# Editing a nanobody against a circadian clock protein

Target, a circadian clock protein: MTAAAMEQDGYNLRLYVAGQTPKSVAALANLKKLCETHLPGRYTIEVIDLMKDPALAQRDQIVAIPTLIRQLPEPLKRIIGDLSNAEKVLVGLDIAPS

Starting nanobody, numbered sequentially along the chain: QVQLVESGGGLVQVGGSLRLSCVVSGSTLRNSIMGWYRQAPGKRREMVADILSEGITLYAGSVKGRFTISRDNAKKTSYLQMNNVKPEDTGVYYCRLESSPSYWGQGTQVTVSS

Modelled complex:
């Protein structure tokens, strides 16, 4: 009853970008569309801008942008690129259509 | 404790306009995505619009060009300006603070009548 305002058990996703370029915006839009289609109500996206915090590139082993990391569920999954190929992203995130 | 409170819903005529507001308390909005979602009777909740803390916006195709999302970080508020509304826009509108975990408001009813 009090937990109706929070989500549990889902996909925690991080999208690493370098500035708010058209490529970065496209990657986010592609990711959001994919999640709304295949993970409705079961996802959270955090956008990390490496221009604002460059140390995270080394810490999180980001070698290209944009990069998507699925932190949850474990194990970590990693996809590089603009996420325009939905089927490739679904496979890379180990997501079965519901 | 984080709370999201929507307001501004109500009855609106086809082709009319309505502005929804969502006030966030108990959290900072830095590096967050604020969103608006809607749920029509018998359908699942769907994304309507998102706005990043830096102001980038994303829209569902069905509302692009008609709805505008904005945010005022000082007031911890997001807004959804709904213009040229259609009957299919009827539903309960929820705001979302997208973080880990996500937080949702209680919803505000929007009803579009002819």
């Amino acid at each position: 009853m009090t937990a109706a305002a929070m989500e549990q058990d889902g996909y925690n996703l991080r999208l690493y970008v370098a500035g708010q370029t058209p490529k970065s915006v496209a990657a986010l839009a592609n990711l959001k569309k994919l999640c709304e289609t295949h993970l409705p109500g079961r996802y959270t996206i955090e956008v990390i801008d490496l221009m604002k915090d460059p140390a995270l590139a080394q810490r999180d082993q980001i070698v290209a942008i944009p990069t998507l990391i699925r932190q949850l569920p474990e194990p970590l999954k990693r996809i590089i690129g603009d996420l325009s190929n939905a089927e490739k992203v679904l496979v890379g995130l180990d997501i079965a259509p519901s | 404790q984080v709370q999201l409170v929507e307001s501004g819903g109500g009855l609106v005529q086809v082709g009319g306009s309505l502005r929804l507001s969502c006030v966030v308390s108990g959290s900072t909005l830095r590096n967050s995505i604020m969103g608006w979602y809607r749920q029509a009777p018998g359908k699942r909740r769907e994304m309507v619009a998102d706005i990043l803390s830096e102001g980038i916006t994303l829209y569902a195709g069905s509302v692009k060009g008609r709805f505008t999302i904005s945010r005022d970080n000082a007031k911890k508020t997001s807004y959804l300006q709904m213009n040229n509304v259609k009957p299919e826009d009827t539903g309960v509108y929820y705001c979302r603070l997208e973080s880990s975990p996500s937080y949702w408001g209680q919803g505000t009813q929007v009803t579009v009548s002819s």

All structures and binding outcomes here are computed, and none is measured.

## Trial 1: S99G

Benchmarked against the starting design, our initial reference, S99G ranks about equally for predicted binding. In CDR3, Ser99 makes a backbone hydrogen bond to the target's Thr44. Glycine only grazes Thr44 and Ile45, and the binder's Glu98 stops packing on Thr44. Those contacts seem dispensable, but with nothing gained, serine stays.

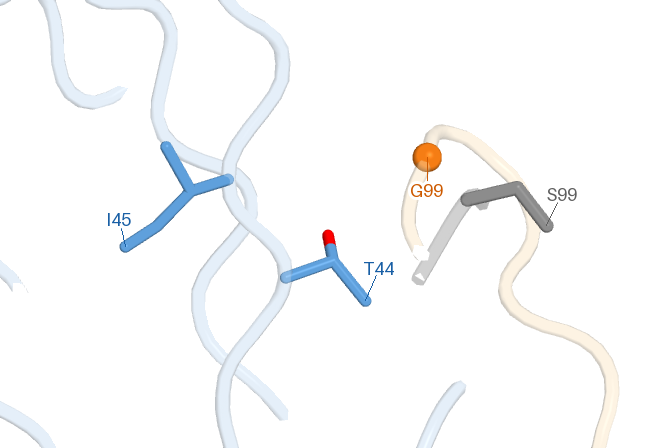
S99G beside the target's Thr44 and Ile45, with the old side chain gray, the new one orange and target residues blue. Here and below, any dashes link polar atoms that lie close in one sampled model; the description keeps to bonds found in a majority of the models.

## Trial 2: E98F

E98F is predicted to make the nanobody bind much worse. Glu98, in CDR3, forms a salt bridge with the target's Lys32, packs on Thr44 and Ile45, and hydrogen-bonds to the Ile45 backbone. The variant has no reliable pose to inspect, but a phenyl ring can supply neither the charge nor the hydrogen-bond acceptor, which is a likely cause.

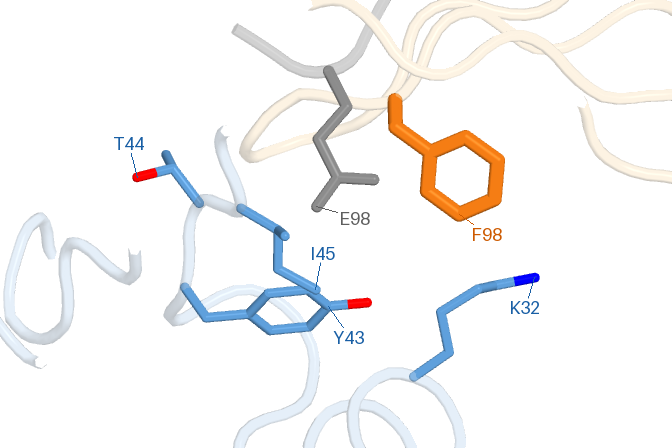
E98F with the target's Lys32, Tyr43, Thr44 and Ile45.

## Trial 3: L58R

Introduced into the reference, L58R produces a large loss in predicted binding. Leu58, in CDR2, rests against Leu28, Ala29 and Lys32 on a target helix. The arginine variant cannot be placed with confidence. Plausibly, a long, positive side chain suits neither this largely nonpolar patch nor the neighboring lysine.

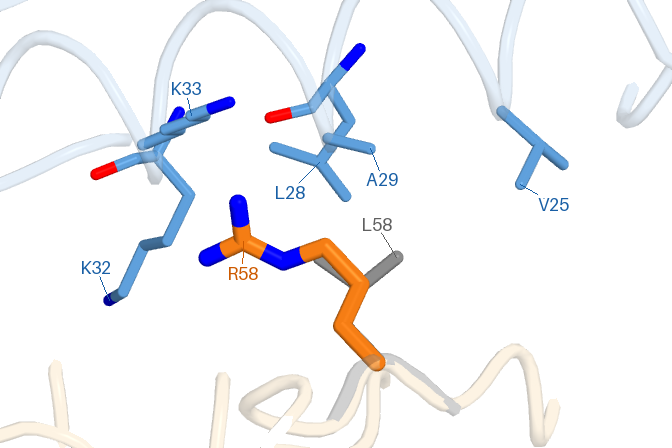
L58R laid onto the earlier design's pose, near the target's Val25, Leu28, Ala29, Lys32 and Lys33.

## Trial 4: R96Y

The R96Y form is expected to grip the target far less tightly. Arg96, in CDR3, forms a salt bridge with the target's Glu7 and hydrogen-bonds to the Tyr43 backbone, despite lying near the like-charged Lys32. Tyrosine leaves the binding mode uncertain. Losing the salt bridge may cost more than relieving that repulsion returns.

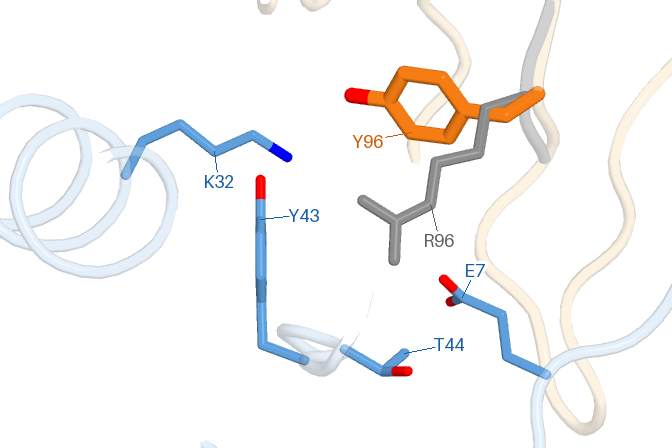
R96Y overlaid on the earlier design's pose, with the target's Glu7, Lys32, Tyr43 and Thr44.

## Trial 5: R96M

Once R96M is introduced, the modelled interaction weakens sharply, again without a dependable pose. Methionine is long and flexible, but it cannot replace arginine's polar contacts with the target's Glu7 and Tyr43. That suggests tyrosine's bulk is not the whole problem at this position.

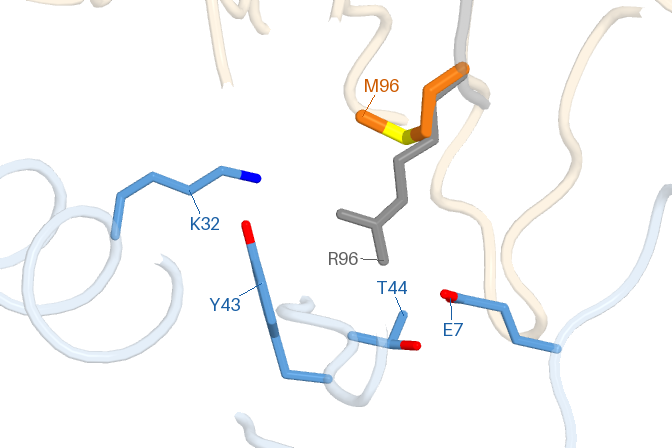
R96M set on the earlier design's pose, among the target's Glu7, Lys32, Tyr43 and Thr44.

## Trial 6: I33Y

If the binder takes on I33Y, its predicted engagement with the target is impaired. Ile33, in CDR1, only brushes the target's Ile45 and Val47. Tyrosine hydrogen-bonds to Gln20 and packs on Gln20, Val25 and Leu28, but the nanobody now sits differently. The ring may not fit the original arrangement, and new local contacts need not add up to a better interface.

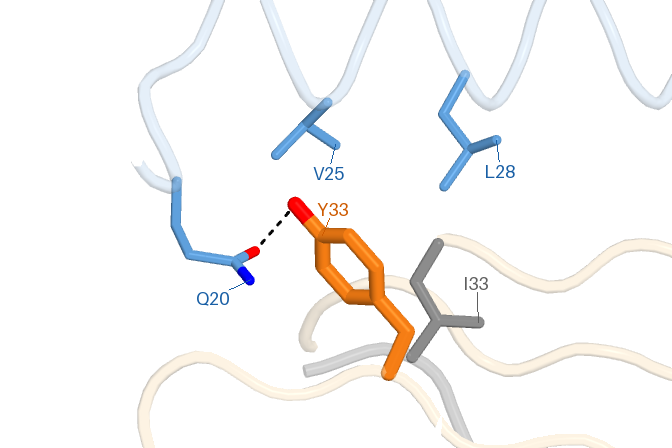
I33Y with the old binder laid onto the new pose, beside the target's Gln20, Val25 and Leu28.

## Trial 7: R96K

Compared with the reference, R96K ranks lower for predicted binding. Lysine stays close to the target's Lys32 while losing the Glu7 salt bridge and the hydrogen bond to the Tyr43 backbone. New contacts from the binder's Tyr37 to the target's Glu36 do not compensate. The drop is milder than with tyrosine or methionine, so positive charge probably helps, while arginine's broad guanidinium group adds reach and hydrogen bonding.

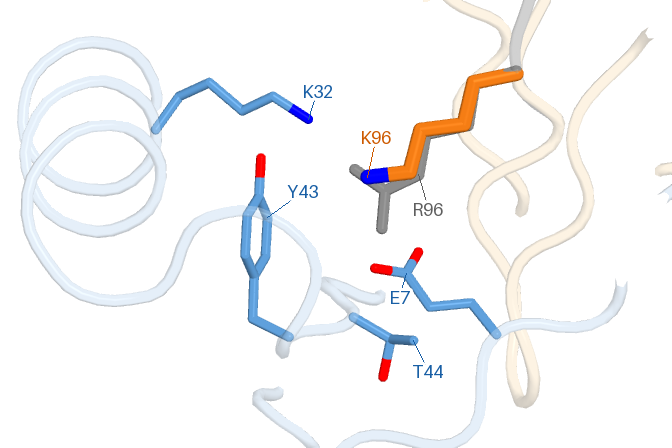
R96K with the target's Glu7, Lys32, Tyr43 and Thr44.

## Trial 8: L52Y

L52Y makes the nanobody a much poorer binder in the prediction. Leu52, in CDR2, makes a hydrophobic contact with the target's Leu28. A larger, polar-tipped ring might crowd that spot, although no trustworthy pose emerges to confirm it.

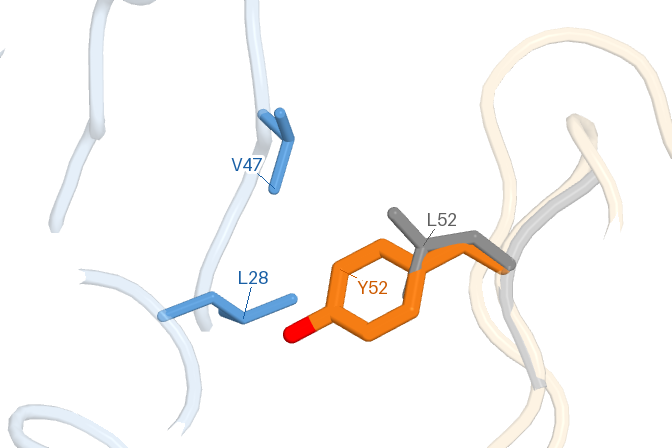
L52Y placed on the earlier design's pose, next to the target's Leu28 and Val47.

## Trial 9: Y103L

Putting Y103L into the reference brings a steep fall in computed binding. Tyr103, at the end of CDR3, packs on Met6 in the target's N-terminal loop. The leucine variant has no convincing placement. Hydrophobicity alone seems insufficient, perhaps because methionine packs especially well against an aromatic face.

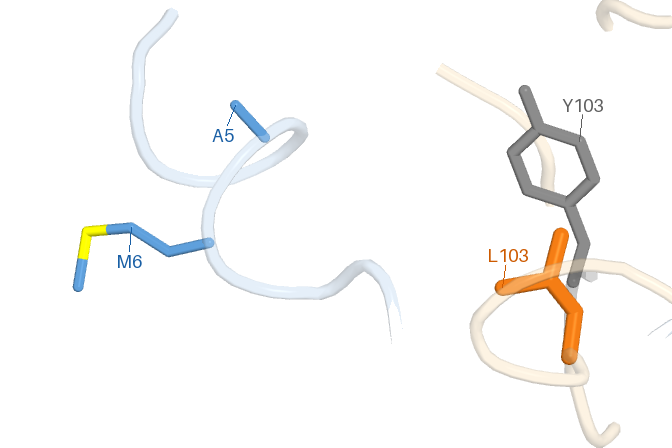
Y103L with the target's Ala5 and Met6.

## Trial 10: S100P

The S100P form is predicted to hold the target more tightly, and it becomes the reference. In CDR3, Ser100 hydrogen-bonds to the target's Asn12, whereas proline packs on Thr44 and Glu46 of a target strand. Elsewhere, the binder's Leu4 gains packing on the target's Ala4, and Arg96 gains packing and a hydrogen bond with the target's Tyr43. Proline restricts the backbone, so alongside the existing Pro101 it may hold the loop in a shape that suits the strand.

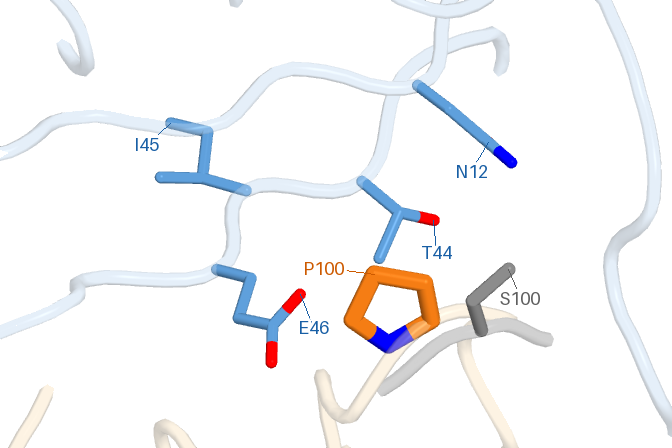
S100P with the target's Asn12, Thr44, Ile45 and Glu46.

## Trial 11: S99G

Once S99G is introduced beside Pro100, the predicted interaction persists essentially unaltered. Serine and glycine both make only glancing contact with the target's Thr44. Binder residues elsewhere trade contacts: Met47 gains a backbone hydrogen bond to Glu36 and Glu98 gains packing on Ile45, while Arg96 loses its added Tyr43 contacts and Ser102 its backbone bond to Thr44. These changes apparently balance, and the reference keeps Ser99.

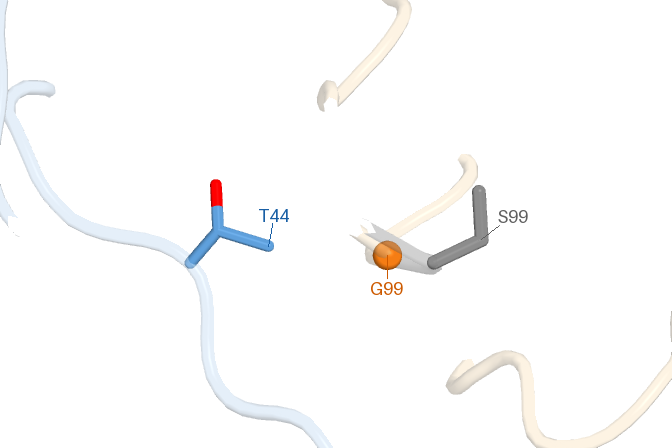
S99G next to the target's Thr44.

## Trial 12: E98L

With E98L, the binder's engagement is expected to be severely impaired. Leucine packs on the target's Tyr43 and Ile45 but gives up the Lys32 salt bridge and the hydrogen bond to the Ile45 backbone. The binder's Tyr37 and Arg96 pick up contacts with Glu36, while Tyr37 loses its hydrogen bond to Tyr43 and Ser102 its bonds to Thr44. Together with E98F, this suggests that nonpolar packing cannot stand in for the carboxylate.

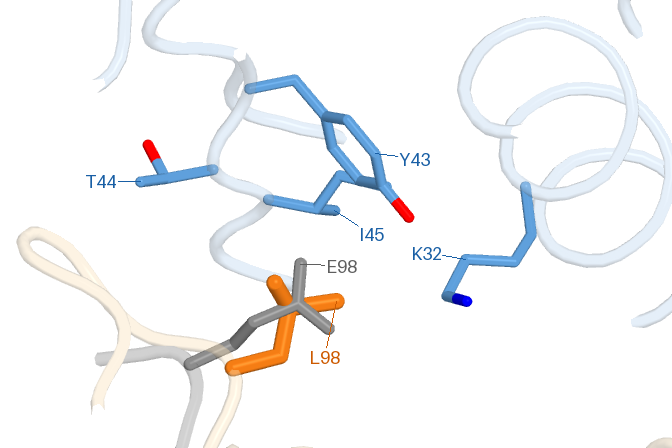
E98L with the target's Lys32, Tyr43, Thr44 and Ile45.

## Trial 13: S102Y

Set against the reference, S102Y ranks far lower for predicted binding. Ser102, in CDR3, packs on the target's Glu7 and pairs with it backbone to backbone, while hydrogen-bonding to Thr44 through both backbone and side chain. The tyrosine variant's pose is unresolved. Serine links separate stretches of the target, probably in a space too narrow for a ring.

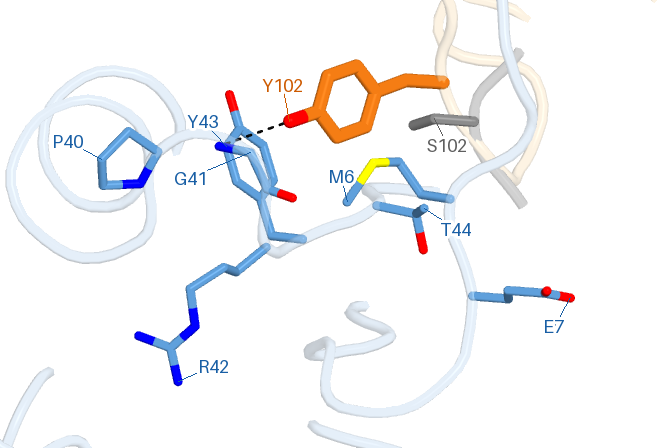
S102Y with the target's Met6, Glu7 and Pro40 through Thr44.

## Trial 14: I33V

I33V is predicted to make the nanobody bind far worse. In the current reference, Ile33 packs on the target's Ile45. Valine is one carbon shorter and may fall short of it. With no well-defined pose, though, the contacts do not explain so large a loss.

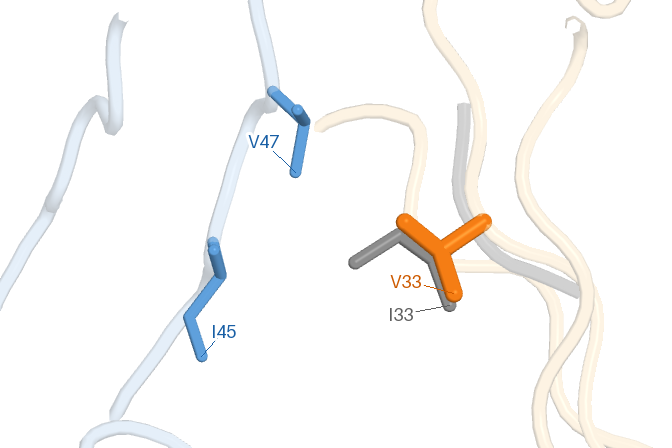
I33V near the target's Ile45 and Val47.

## Trial 15: E54D

Added to the reference, E54D produces a major loss in modelled binding. Glu54, in CDR2, packs on the target's Gln20 and makes a backbone hydrogen bond to it, while lying near the like-charged Asp49. Aspartate keeps no consistent target contact, and the nanobody adopts another pose. The charge is unchanged, so glutamate's extra length appears to matter.

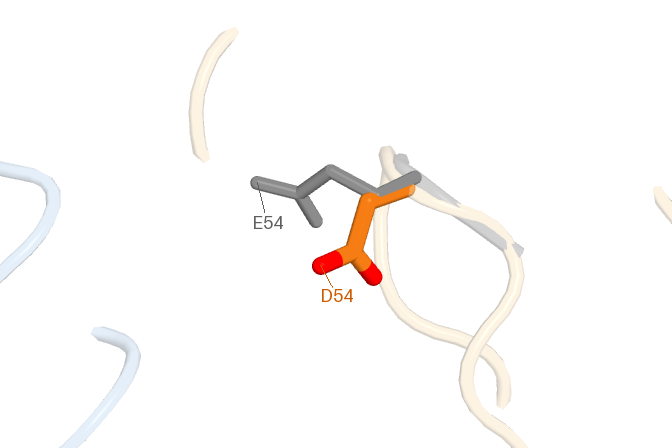
E54D with the old binder laid onto the new pose, where no target residue is close enough to draw.

## Trial 16: L58F

The L58F form has a much looser predicted grip. Phenylalanine still packs on the target's Leu28 and Ala29 but loses leucine's contact with Lys32. Farther away, the binder's Gln1 no longer packs on Ala3, nor Arg96 on Tyr43. Since arginine also fares badly here, this helix face seems to favor a compact aliphatic side chain.

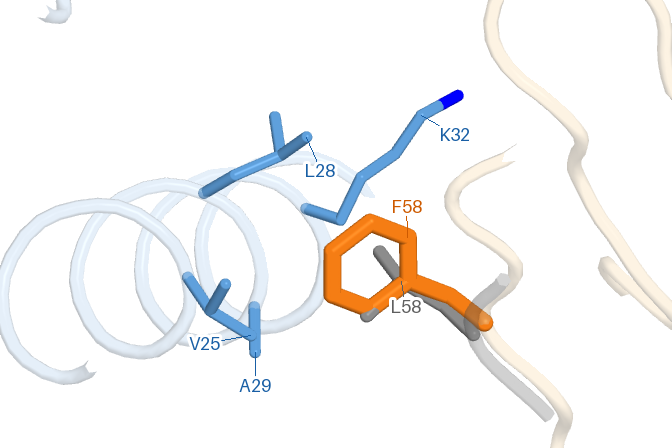
L58F against the target's Val25, Leu28, Ala29 and Lys32.

## Trial 17: I33L

Once I33L is introduced, the predicted interaction strengthens, making this the new reference. Leucine keeps the packing on the target's Ile45 and also reaches Leu28, which the binder's Leu52 stops touching. The binder's Asp50 gains packing on Lys32, and Arg96 gains a salt bridge with Glu36. Leucine branches farther from the backbone than isoleucine or valine, which may let it span the target's helix and strand without tyrosine's bulk.

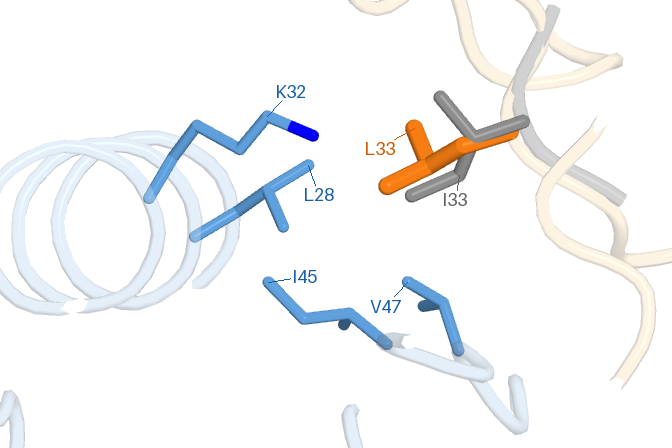
I33L with the target's Leu28, Lys32, Ile45 and Val47.

## Trial 18: S102N

If the binder takes on S102N, its engagement is expected to suffer, so serine stays. Asparagine hydrogen-bonds to the target's Tyr43 backbone but loses serine's bonds to Glu7 and Thr44. The binder's Val2 and Leu4 also let go of Ala4, and Tyr37 loses its hydrogen bond to Tyr43. As with tyrosine, though less severely, a larger side chain seems to disrupt a closely fitted site.

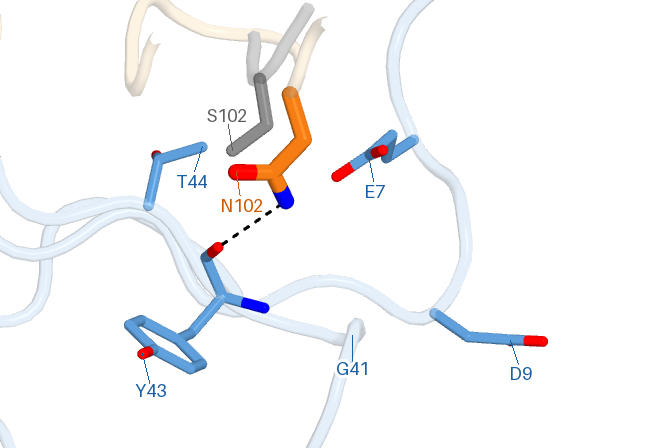
S102N with the target's Glu7, Asp9, Gly41, Tyr43 and Thr44.

## The resulting design

The best design carries I33L+S100P. Its predicted binding is far better than that of the start, with moderate confidence in the modelled interface.

Final sequence: QVQLVESGGGLVQVGGSLRLSCVVSGSTLRNSLMGWYRQAPGKRREMVADILSEGITLYAGSVKGRFTISRDNAKKTSYLQMNNVKPEDTGVYYCRLESPPSYWGQGTQVTVSS

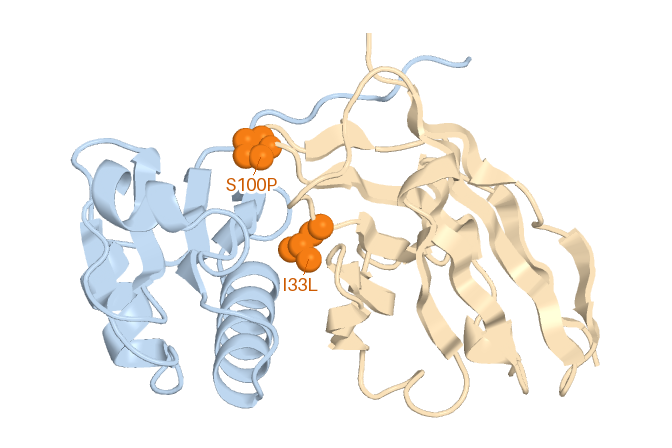
The final complex, with the target pale blue, the binder pale orange and the changed side chains as orange spheres.

## What this target wants

The predictions favor a polar network around the target's Lys32. Keep the binder's Glu98 for its salt bridge to that lysine and its hydrogen bond to the Ile45 backbone. Keep Arg96, which ends up engaging the target's Glu36 and Tyr43. The binder's Asp50 and Tyr37 also contact Lys32, though neither is tested.

For hydrophobic packing, they favor leucines at binder positions 33, 52 and 58, covering the target's Leu28, Ala29, Ile45 and Val47. Nearby, the binder's position 54 prefers the length of glutamate, which reaches the target's Gln20 and Lys52.

In CDR3, they favor Pro100 against the target's Thr44 and Glu46, a small Ser102 linking Glu7 and Thr44, and an aromatic Tyr103 on Met6. Position 99 accepts serine or glycine.

Avoid aromatic rings at binder positions 33, 52, 58 and 102, positive charge at 58, and uncharged replacements at 96 and 98. Even conservative swaps need care, since R96K, E54D and I33V all lower predicted binding.